# Mutating a nanobody against dynein light chain roadblock

The target was dynein light chain roadblock.

Target sequence: MRDLPDNKAEVEETLKRIQSHKGVIGTMVVNAEGIPIRTTLDNSTTVQYAGLLHQLTMKARSTVRDIDPQNDLTFLRIRSKKHEIMVAPDKEYLLIVIQNPCE

Starting nanobody, numbered sequentially along the chain: QVQLQESGGGLVQAGGSLRLSCAASGRISSDTTMGWFRQAPGKEREFVAAVDVGSGTTYNADSVKGRFTISRDNAKNTVSLQMNSLKPEDTAVYYCAAWELNRSTGEVFTYWGQGTQVTVSS

In silico complex, binder last:
Amino acid sequence: MRDLPDNKAEVEETLKRIQSHKGVIGTMVVNAEGIPIRTTLDNSTTVQYAGLLHQLTMKARSTVRDIDPQNDLTFLRIRSKKHEIMVAPDKEYLLIVIQNPCE
Amino acid sequence: QVQLQESGGGLVQAGGSLRLSCAASGRISSDTTMGWFRQAPGKEREFVAAVDVGSGTTYNADSVKGRFTISRDNAKNTVSLQMNSLKPEDTAVYYCAAWELNRSTGEVFTYWGQGTQVTVSS
Repeated sequence: MRDLPDNKAEVEETLKRIQSHKGVIGTMVVNAEGIPIRTTLDNSTTVQYAGLLHQLTMKARSTVRDIDPQNDLTFLRIRSKKHEIMVAPDKEYLLIVIQNPCE
Repeated sequence: QVQLQESGGGLVQAGGSLRLSCAASGRISSDTTMGWFRQAPGKEREFVAAVDVGSGTTYNADSVKGRFTISRDNAKNTVSLQMNSLKPEDTAVYYCAAWELNRSTGEVFTYWGQGTQVTVSS
């Protein structure tokens, strides 16, 4: 069984643009089931992050909708001591960016 | 090109233990991570645990930390999930998965097993 995104070329072009930004450490694309389908990071980091961030994003999406059923999550930003992680849901996919924290 | 077969599922009482195994056929490279997902009725498939074939590093979802331990036996080309202190909430179909990274394209190819049922009764 293999995941094949219909818009592979658009996803790849978007990843290239993001990866060129200063401070970006890596990017990945995760499907609706939490399975990574594209990454610029090593495999172990990709699998770990994809699973954890997918679960967290589903929870965040549910929270936004519970507060206001007419709303939807568009962006999630997680800043920690060492990294900033950004998750942008796009239809069935999550675009995930890991970068150095903003000063 | 990689085929995965799970075994070890079954019925167990709450507080009990089960050990799942996943046998992989075909070539397993150091760019592969193997692990487990589960899907309870009416819910989406969720990550449980994984082990990096190359480094041996393991990862667990928060919901199973301290209770489940993933391990790998390279000689037998198998990955096992030891599940202790089982709860009714752990009832699900457990799927073995393998993620292979193509370093030249950045694509991740995923292989799935057929799943094995785990039922935890109260």

Every structure and effect described here was computed by a model rather than measured.

## Step 1: T33→H

Nanobody T33, in CDR1, became an aromatic histidine. The starting design, the first baseline, had no reliable placement on the target, so the threonine's contacts were unknown. Predicted binding was reduced. The mutant could not be placed either, leaving no structural explanation.

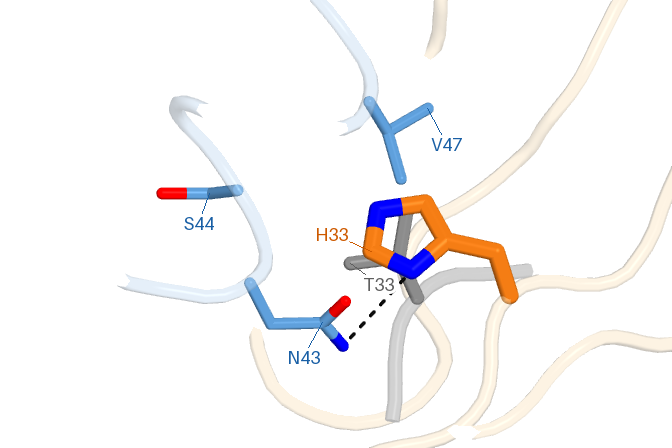
T33→H beside target N43, S44 and V47, with the old side chain gray, the new one orange and target residues blue. Throughout, dashed lines are the polar contacts of just the one model drawn; a bond that most other predictions lack is treated as absent in the text.

## Step 2: L101→P and T105→Y

Two CDR3 residues without known contacts were replaced, one by rigid proline and one by bulky tyrosine. Together they reduced predicted binding. The complex remained uncertain, and neither mutation could be singled out.

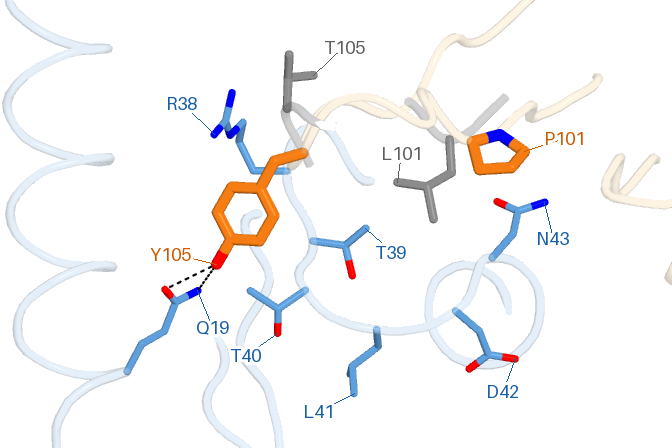
L101→P and T105→Y with target Q19 and R38 through N43.

## Step 3: T33→Q and Y59→N

Polar amides replaced T33 and, in CDR2, Y59, both still without assigned partners. Predicted binding was again reduced, and no dependable binding mode emerged to show why.

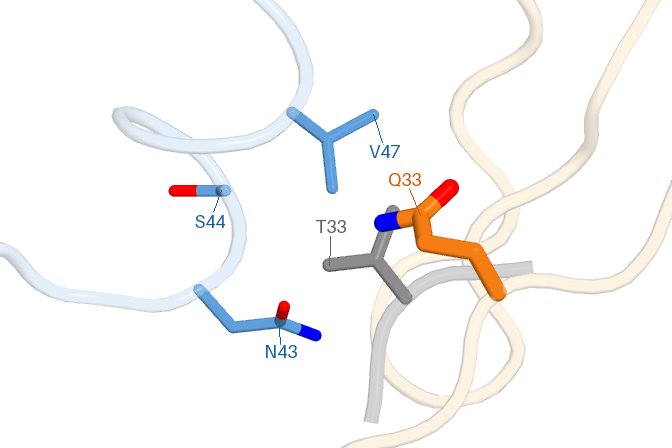
T33→Q near target N43, S44 and V47.

## Step 4: Y59→T and W99→F

Y59 and CDR3's W99, whose contacts were likewise unknown, gave way to smaller residues. Predicted binding improved, and this design became the baseline.

The nanobody now had a defined position. Its T59 lay against target Q48, while its F99 packed against target P36 and V47 and made a backbone hydrogen bond to target N43. Smaller side chains may have let the surfaces meet, with phenylalanine still covering a nonpolar patch, though the credit belonged to the pair.

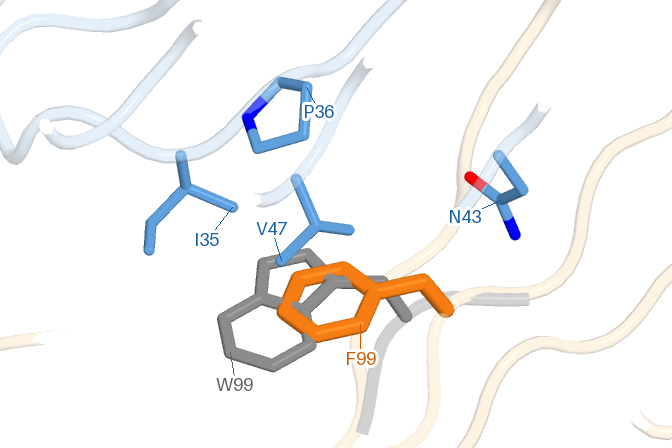
W99→F with target I35, P36, N43 and V47.

## Step 5: G106→T and V108→I

In CDR3, G106 and V108 formed backbone-to-backbone hydrogen bonds with target T39 and I37, respectively, and V108 also packed along target P36 through T39. With both enlarged, predicted binding was essentially unchanged, so the baseline stayed.

Both residues kept the same contacts. Main-chain pairing with a target strand can accommodate different side chains, which probably explained the tolerance.

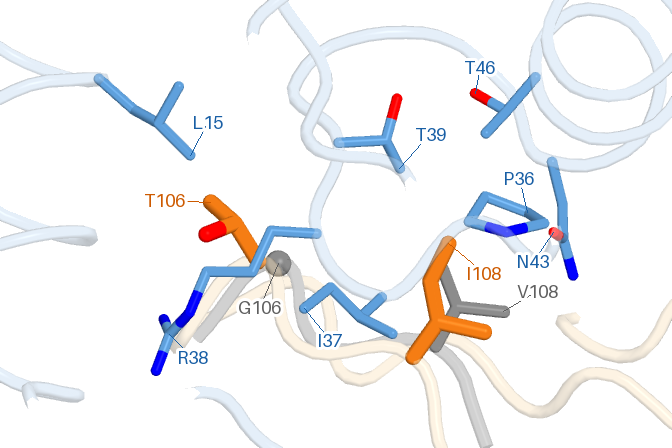
G106→T and V108→I beside target P36, I37, R38 and T39.

## Step 6: F99→S and T105→E

Serine replaced the F99 ring that covered target P36 and V47, and glutamate replaced T105, whose backbone hydrogen-bonded to target R38. Predicted binding was sharply reduced, and the model no longer placed the nanobody reliably. Losing the nonpolar ring was a plausible cause, but the added charge could also have contributed.

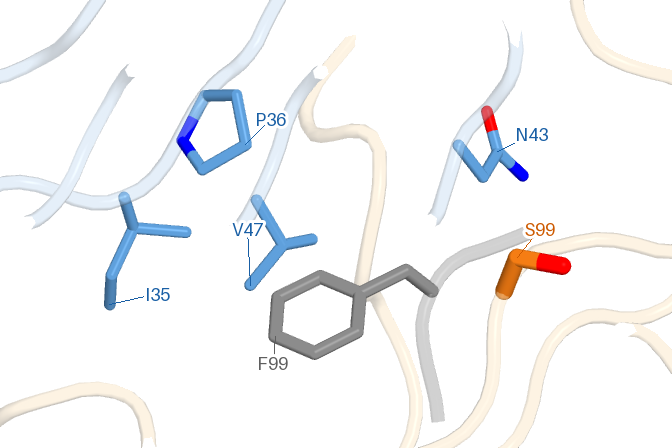
F99→S facing target I35, P36, N43 and V47.

## Step 7: T105→P and V108→A

This step changed T105, with its backbone bond to target R38, and shortened V108, which lay along target P36 through T39. A large reduction in predicted binding followed, with no trustworthy arrangement of the complex. Proline may have distorted the loop, alanine may have left too little packing, or both.

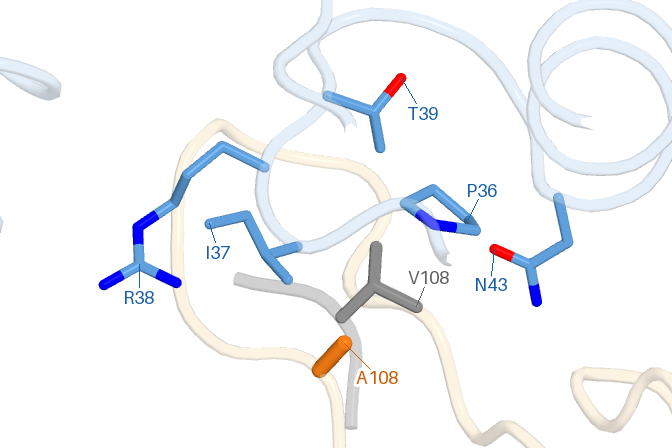
V108→A alongside target P36, I37, R38 and T39.

## Step 8: T33→V

In the baseline, nanobody T33 touched target N43 and hydrogen-bonded to it. Valine has nearly the same shape, with a methyl in place of the hydroxyl. The swap improved predicted binding and was carried forward.

V33 packed against target N43, S44 and V47, although nanobody F109 lost contact with target R2. The broader nonpolar packing apparently outweighed the lost hydrogen bond.

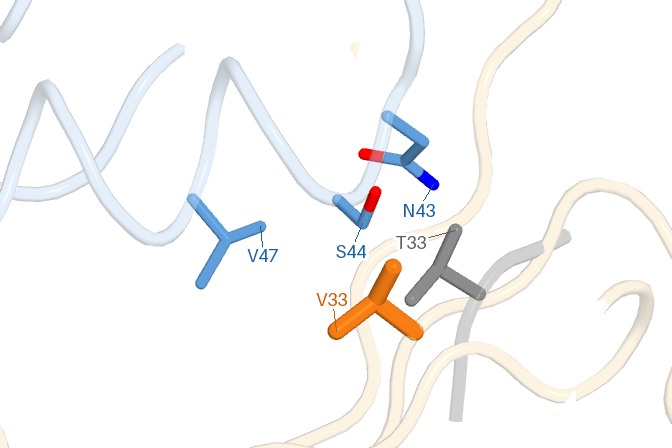
T33→V next to target N43, S44 and V47.

## Step 9: G106→Y

G106, which held target T39 through its backbone alone, received a large aromatic side chain. Predicted binding was about the same, and glycine stayed.

Y106 kept the bond and packed on target T39 and T40, but the nanobody shifted. Its F47 gained target V47, and its D52 moved from target S44 to hydrogen-bond with N43. Meanwhile its D31 lost a backbone bond to target N43, and its F99 left target I35. Gains and losses seemed to cancel.

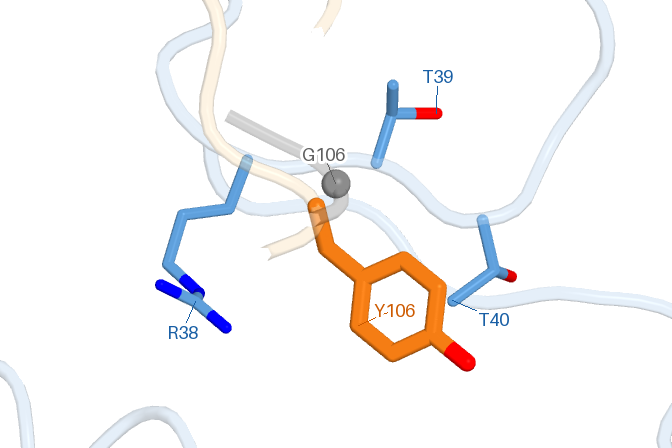
G106→Y with target R38, T39 and T40.

## Step 10: T105→L and E107→K

Leucine replaced T105, the backbone partner of target R38. Lysine reversed the charge of CDR3's E107, which formed salt bridges with target K8 and R38. Predicted binding was greatly reduced, and the docking became uncertain. A lysine facing two positive residues would likely be repelled, though this pair did not isolate that effect.

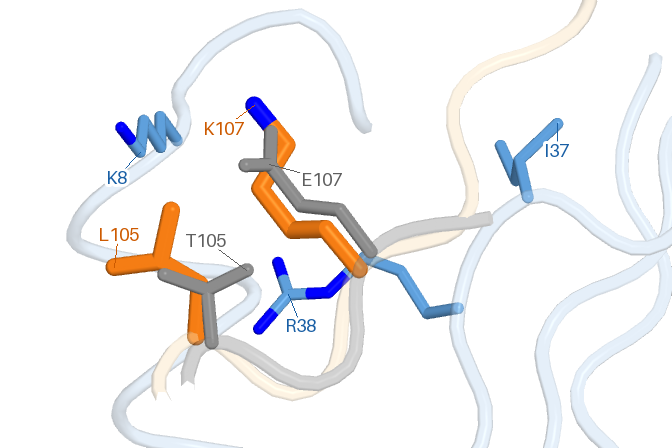
T105→L and E107→K with target K8, I37 and R38.

## Step 11: T105→L and G106→M

These neighbors, bonded through their backbones to target R38 and T39, respectively, both became larger and hydrophobic. Predicted binding was reduced steeply. With no reliable structure, the cause was unclear, but this loss occurred with nanobody E107 intact, so charge reversal need not have explained all of step 10.

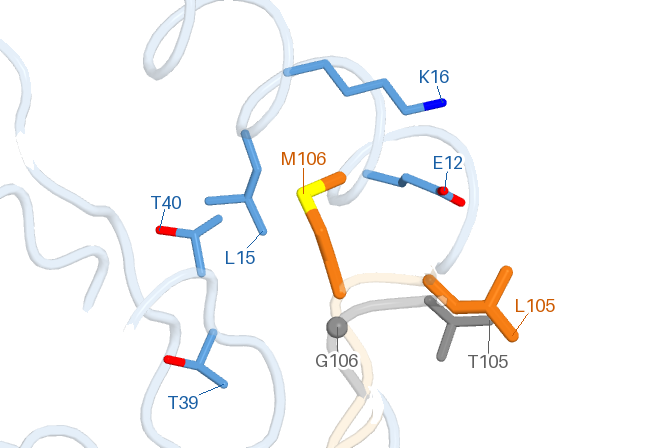
T105→L and G106→M with target E12, L15, K16, T39 and T40.

## Step 12: T105→L

Here T105, with its backbone bond to target R38, was mutated alone. Predicted binding was reduced, though less than in the two preceding pairs.

L105 kept the bond, so the contacts did not explain the loss. Threonine may have favored the loop's conformation, as its hydroxyl and branched shape often do in turns.

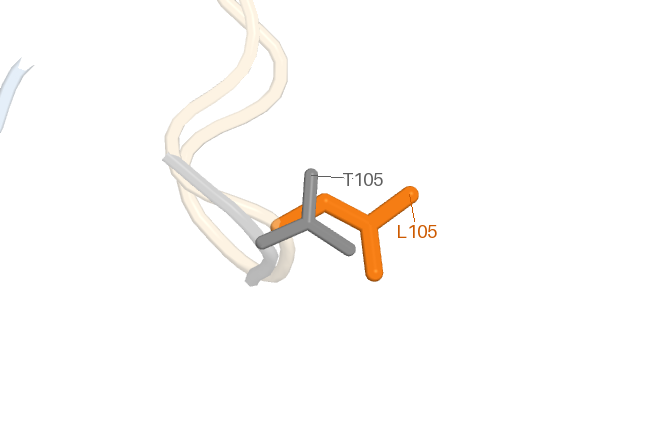
T105→L, with no target residue close enough to be drawn.

## Step 13: V33→K and G106→A

V33, packed against target N43, S44 and V47, became lysine, while G106, paired with target T39, gained a methyl. The combination reduced predicted binding.

Both positions kept their partners. Nanobody T59 and L101 gained contacts with target L52 and T39, respectively, while nanobody F99 lost target I35. Since position 106 had tolerated larger residues, a long, charged lysine at a partly nonpolar site was the likelier cause.

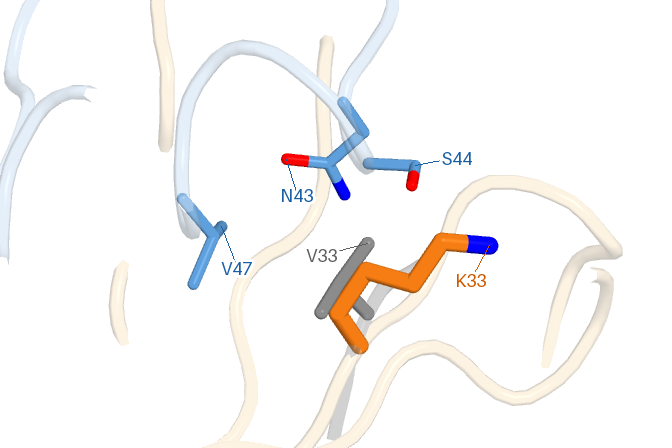
V33→K beside target N43, S44 and V47.

## Step 14: D52→S and G106→M

Serine replaced CDR2's D52, which rested against target S44, and methionine replaced G106 opposite target T39. Predicted binding improved, making this the new baseline.

S52 only grazed target S44, while M106 kept the backbone bond and added packing on target T39. Nanobody T59 gained a hydrogen bond to target Q48 and contact with L52, and framework R45 reached target E33. Nanobody F99 and T110 lost target I35. Removing an aspartate with no charged partner may have helped, as may the methionine's packing, but their shares could not be separated.

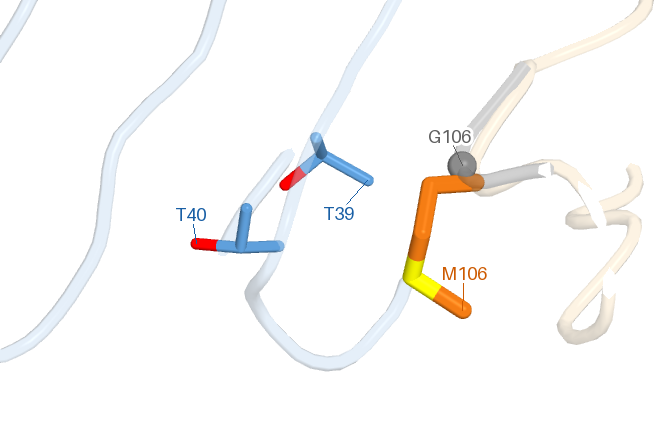
G106→M against target T39 and T40.

## Step 15: V33→T and T59→Y

Two positions returned to their starting residues: V33, which touched target N43, S44 and V47, and T59, which hydrogen-bonded to target Q48 and packed on Q48 and L52. Predicted binding was strongly reduced.

T33 kept only target V47. Y59 still touched target Q48, but hydrogen-bonded to S44 instead and lost L52. Framework R45 lost target E33, and framework F47 lost target G51 and Q55. Nanobody F99 regained target I35 and E107 regained its salt bridge to target R38, without compensating. The bulky tyrosine may have pushed the framework away while threonine weakened CDR1 packing.

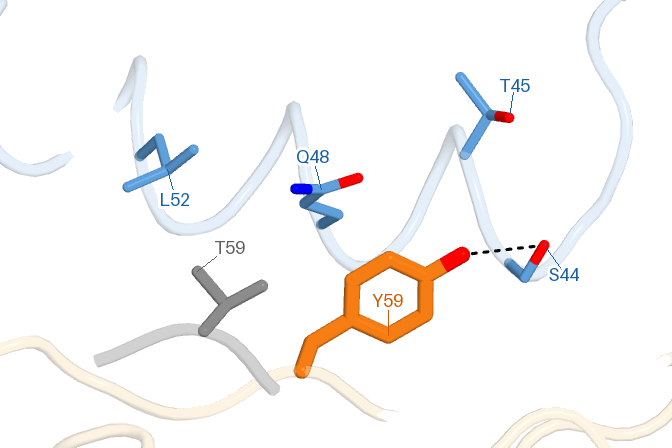
T59→Y with target S44, T45, Q48 and L52.

## Step 16: T32→L and S55→D

CDR1's T32 and CDR2's S55 only brushed target N43 and S44, respectively. Mutating both improved predicted binding, and the pair entered the baseline.

L32 remained peripheral, but D55 hydrogen-bonded to target S44. Nanobody E107 recovered its salt bridge with target R38, while framework F47 lost a backbone bond to target Q55. A carboxylate is a good acceptor for a serine hydroxyl, making D55 the more evident contributor, although it was not tested alone.

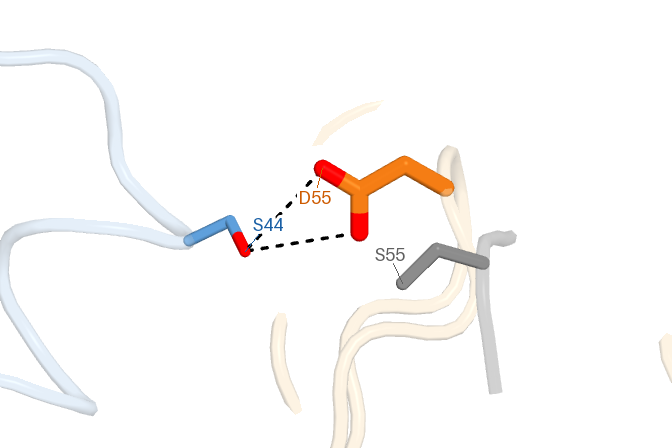
S55→D beside target S44.

## Step 17: E100→R and T105→L

In CDR3, E100 lay at the edge of target N43, and T105 made only faint contact with target E12 and R38. Predicted binding was heavily reduced by the two substitutions.

R100 still scarcely reached target N43, L105 had no consistent partner, and framework R45 lost its salt bridge to target E33. These changes hardly explained so large an effect, though leucine had already been unfavorable alone and the charge reversal may have further disturbed the loop.

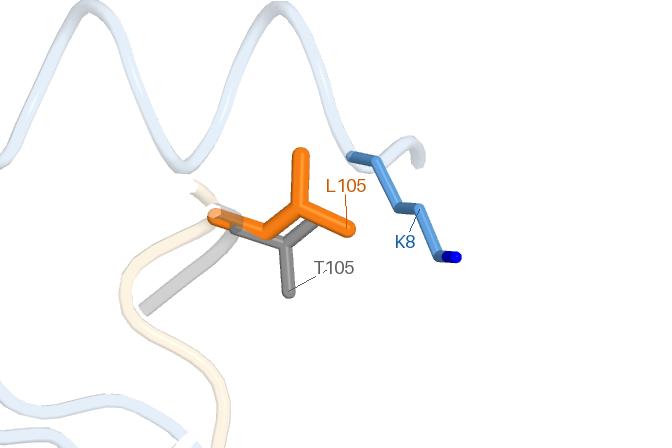
T105→L near target K8.

## The resulting design

The best design came from step 16, carrying T32→L, T33→V, D52→S, S55→D, Y59→T, W99→F and G106→M. Its predicted binding was greatly improved over the start, and its interface was modelled with confidence.

Final sequence: QVQLQESGGGLVQAGGSLRLSCAASGRISSDLVMGWFRQAPGKEREFVAAVSVGDGTTTNADSVKGRFTISRDNAKNTVSLQMNSLKPEDTAVYYCAAFELNRSTMEVFTYWGQGTQVTVSS

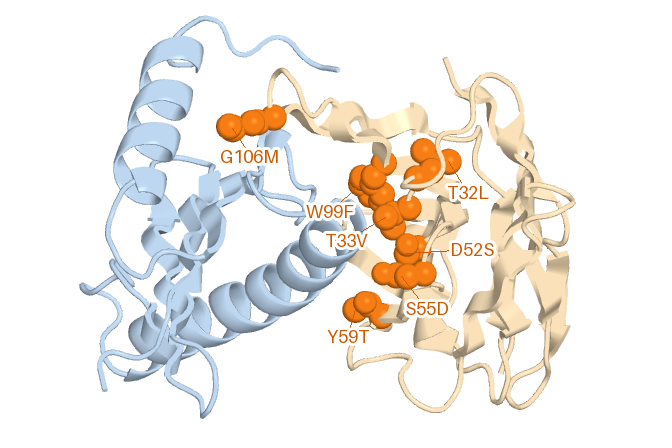
The whole final complex, with the target pale blue, the nanobody pale orange and side chains that differ from the start as orange spheres.

## What this target wants from a binder

The predictions favored a CDR3 paired with the target's I37–T39 strand through the backbones of residues 106 and 108. Position 106 accepted several side chains, while 108 suited valine or isoleucine. Acidic E107 complemented target K8 and R38, F99 covered target P36 and V47, and L101 packed on target T39, D42 and N43.

Along the target helix, the models favored compact nanobody residues: nonpolar valine at 33, serine at 52 and threonine at 59, bonded to target Q48, with aspartate at 55 accepting a hydrogen bond from target S44. The framework completed the interface, with F37 and W112 on target I35, F47 on target G51 and R45 paired with target E33.

The predictions argued against larger polar or charged residues at nanobody position 33, and against replacing T105 despite its slight contact. Tyrosine at 59, serine at 99, alanine at 108 and positive charges at 100 or 107 also looked unfavorable, though each was judged only alongside another change.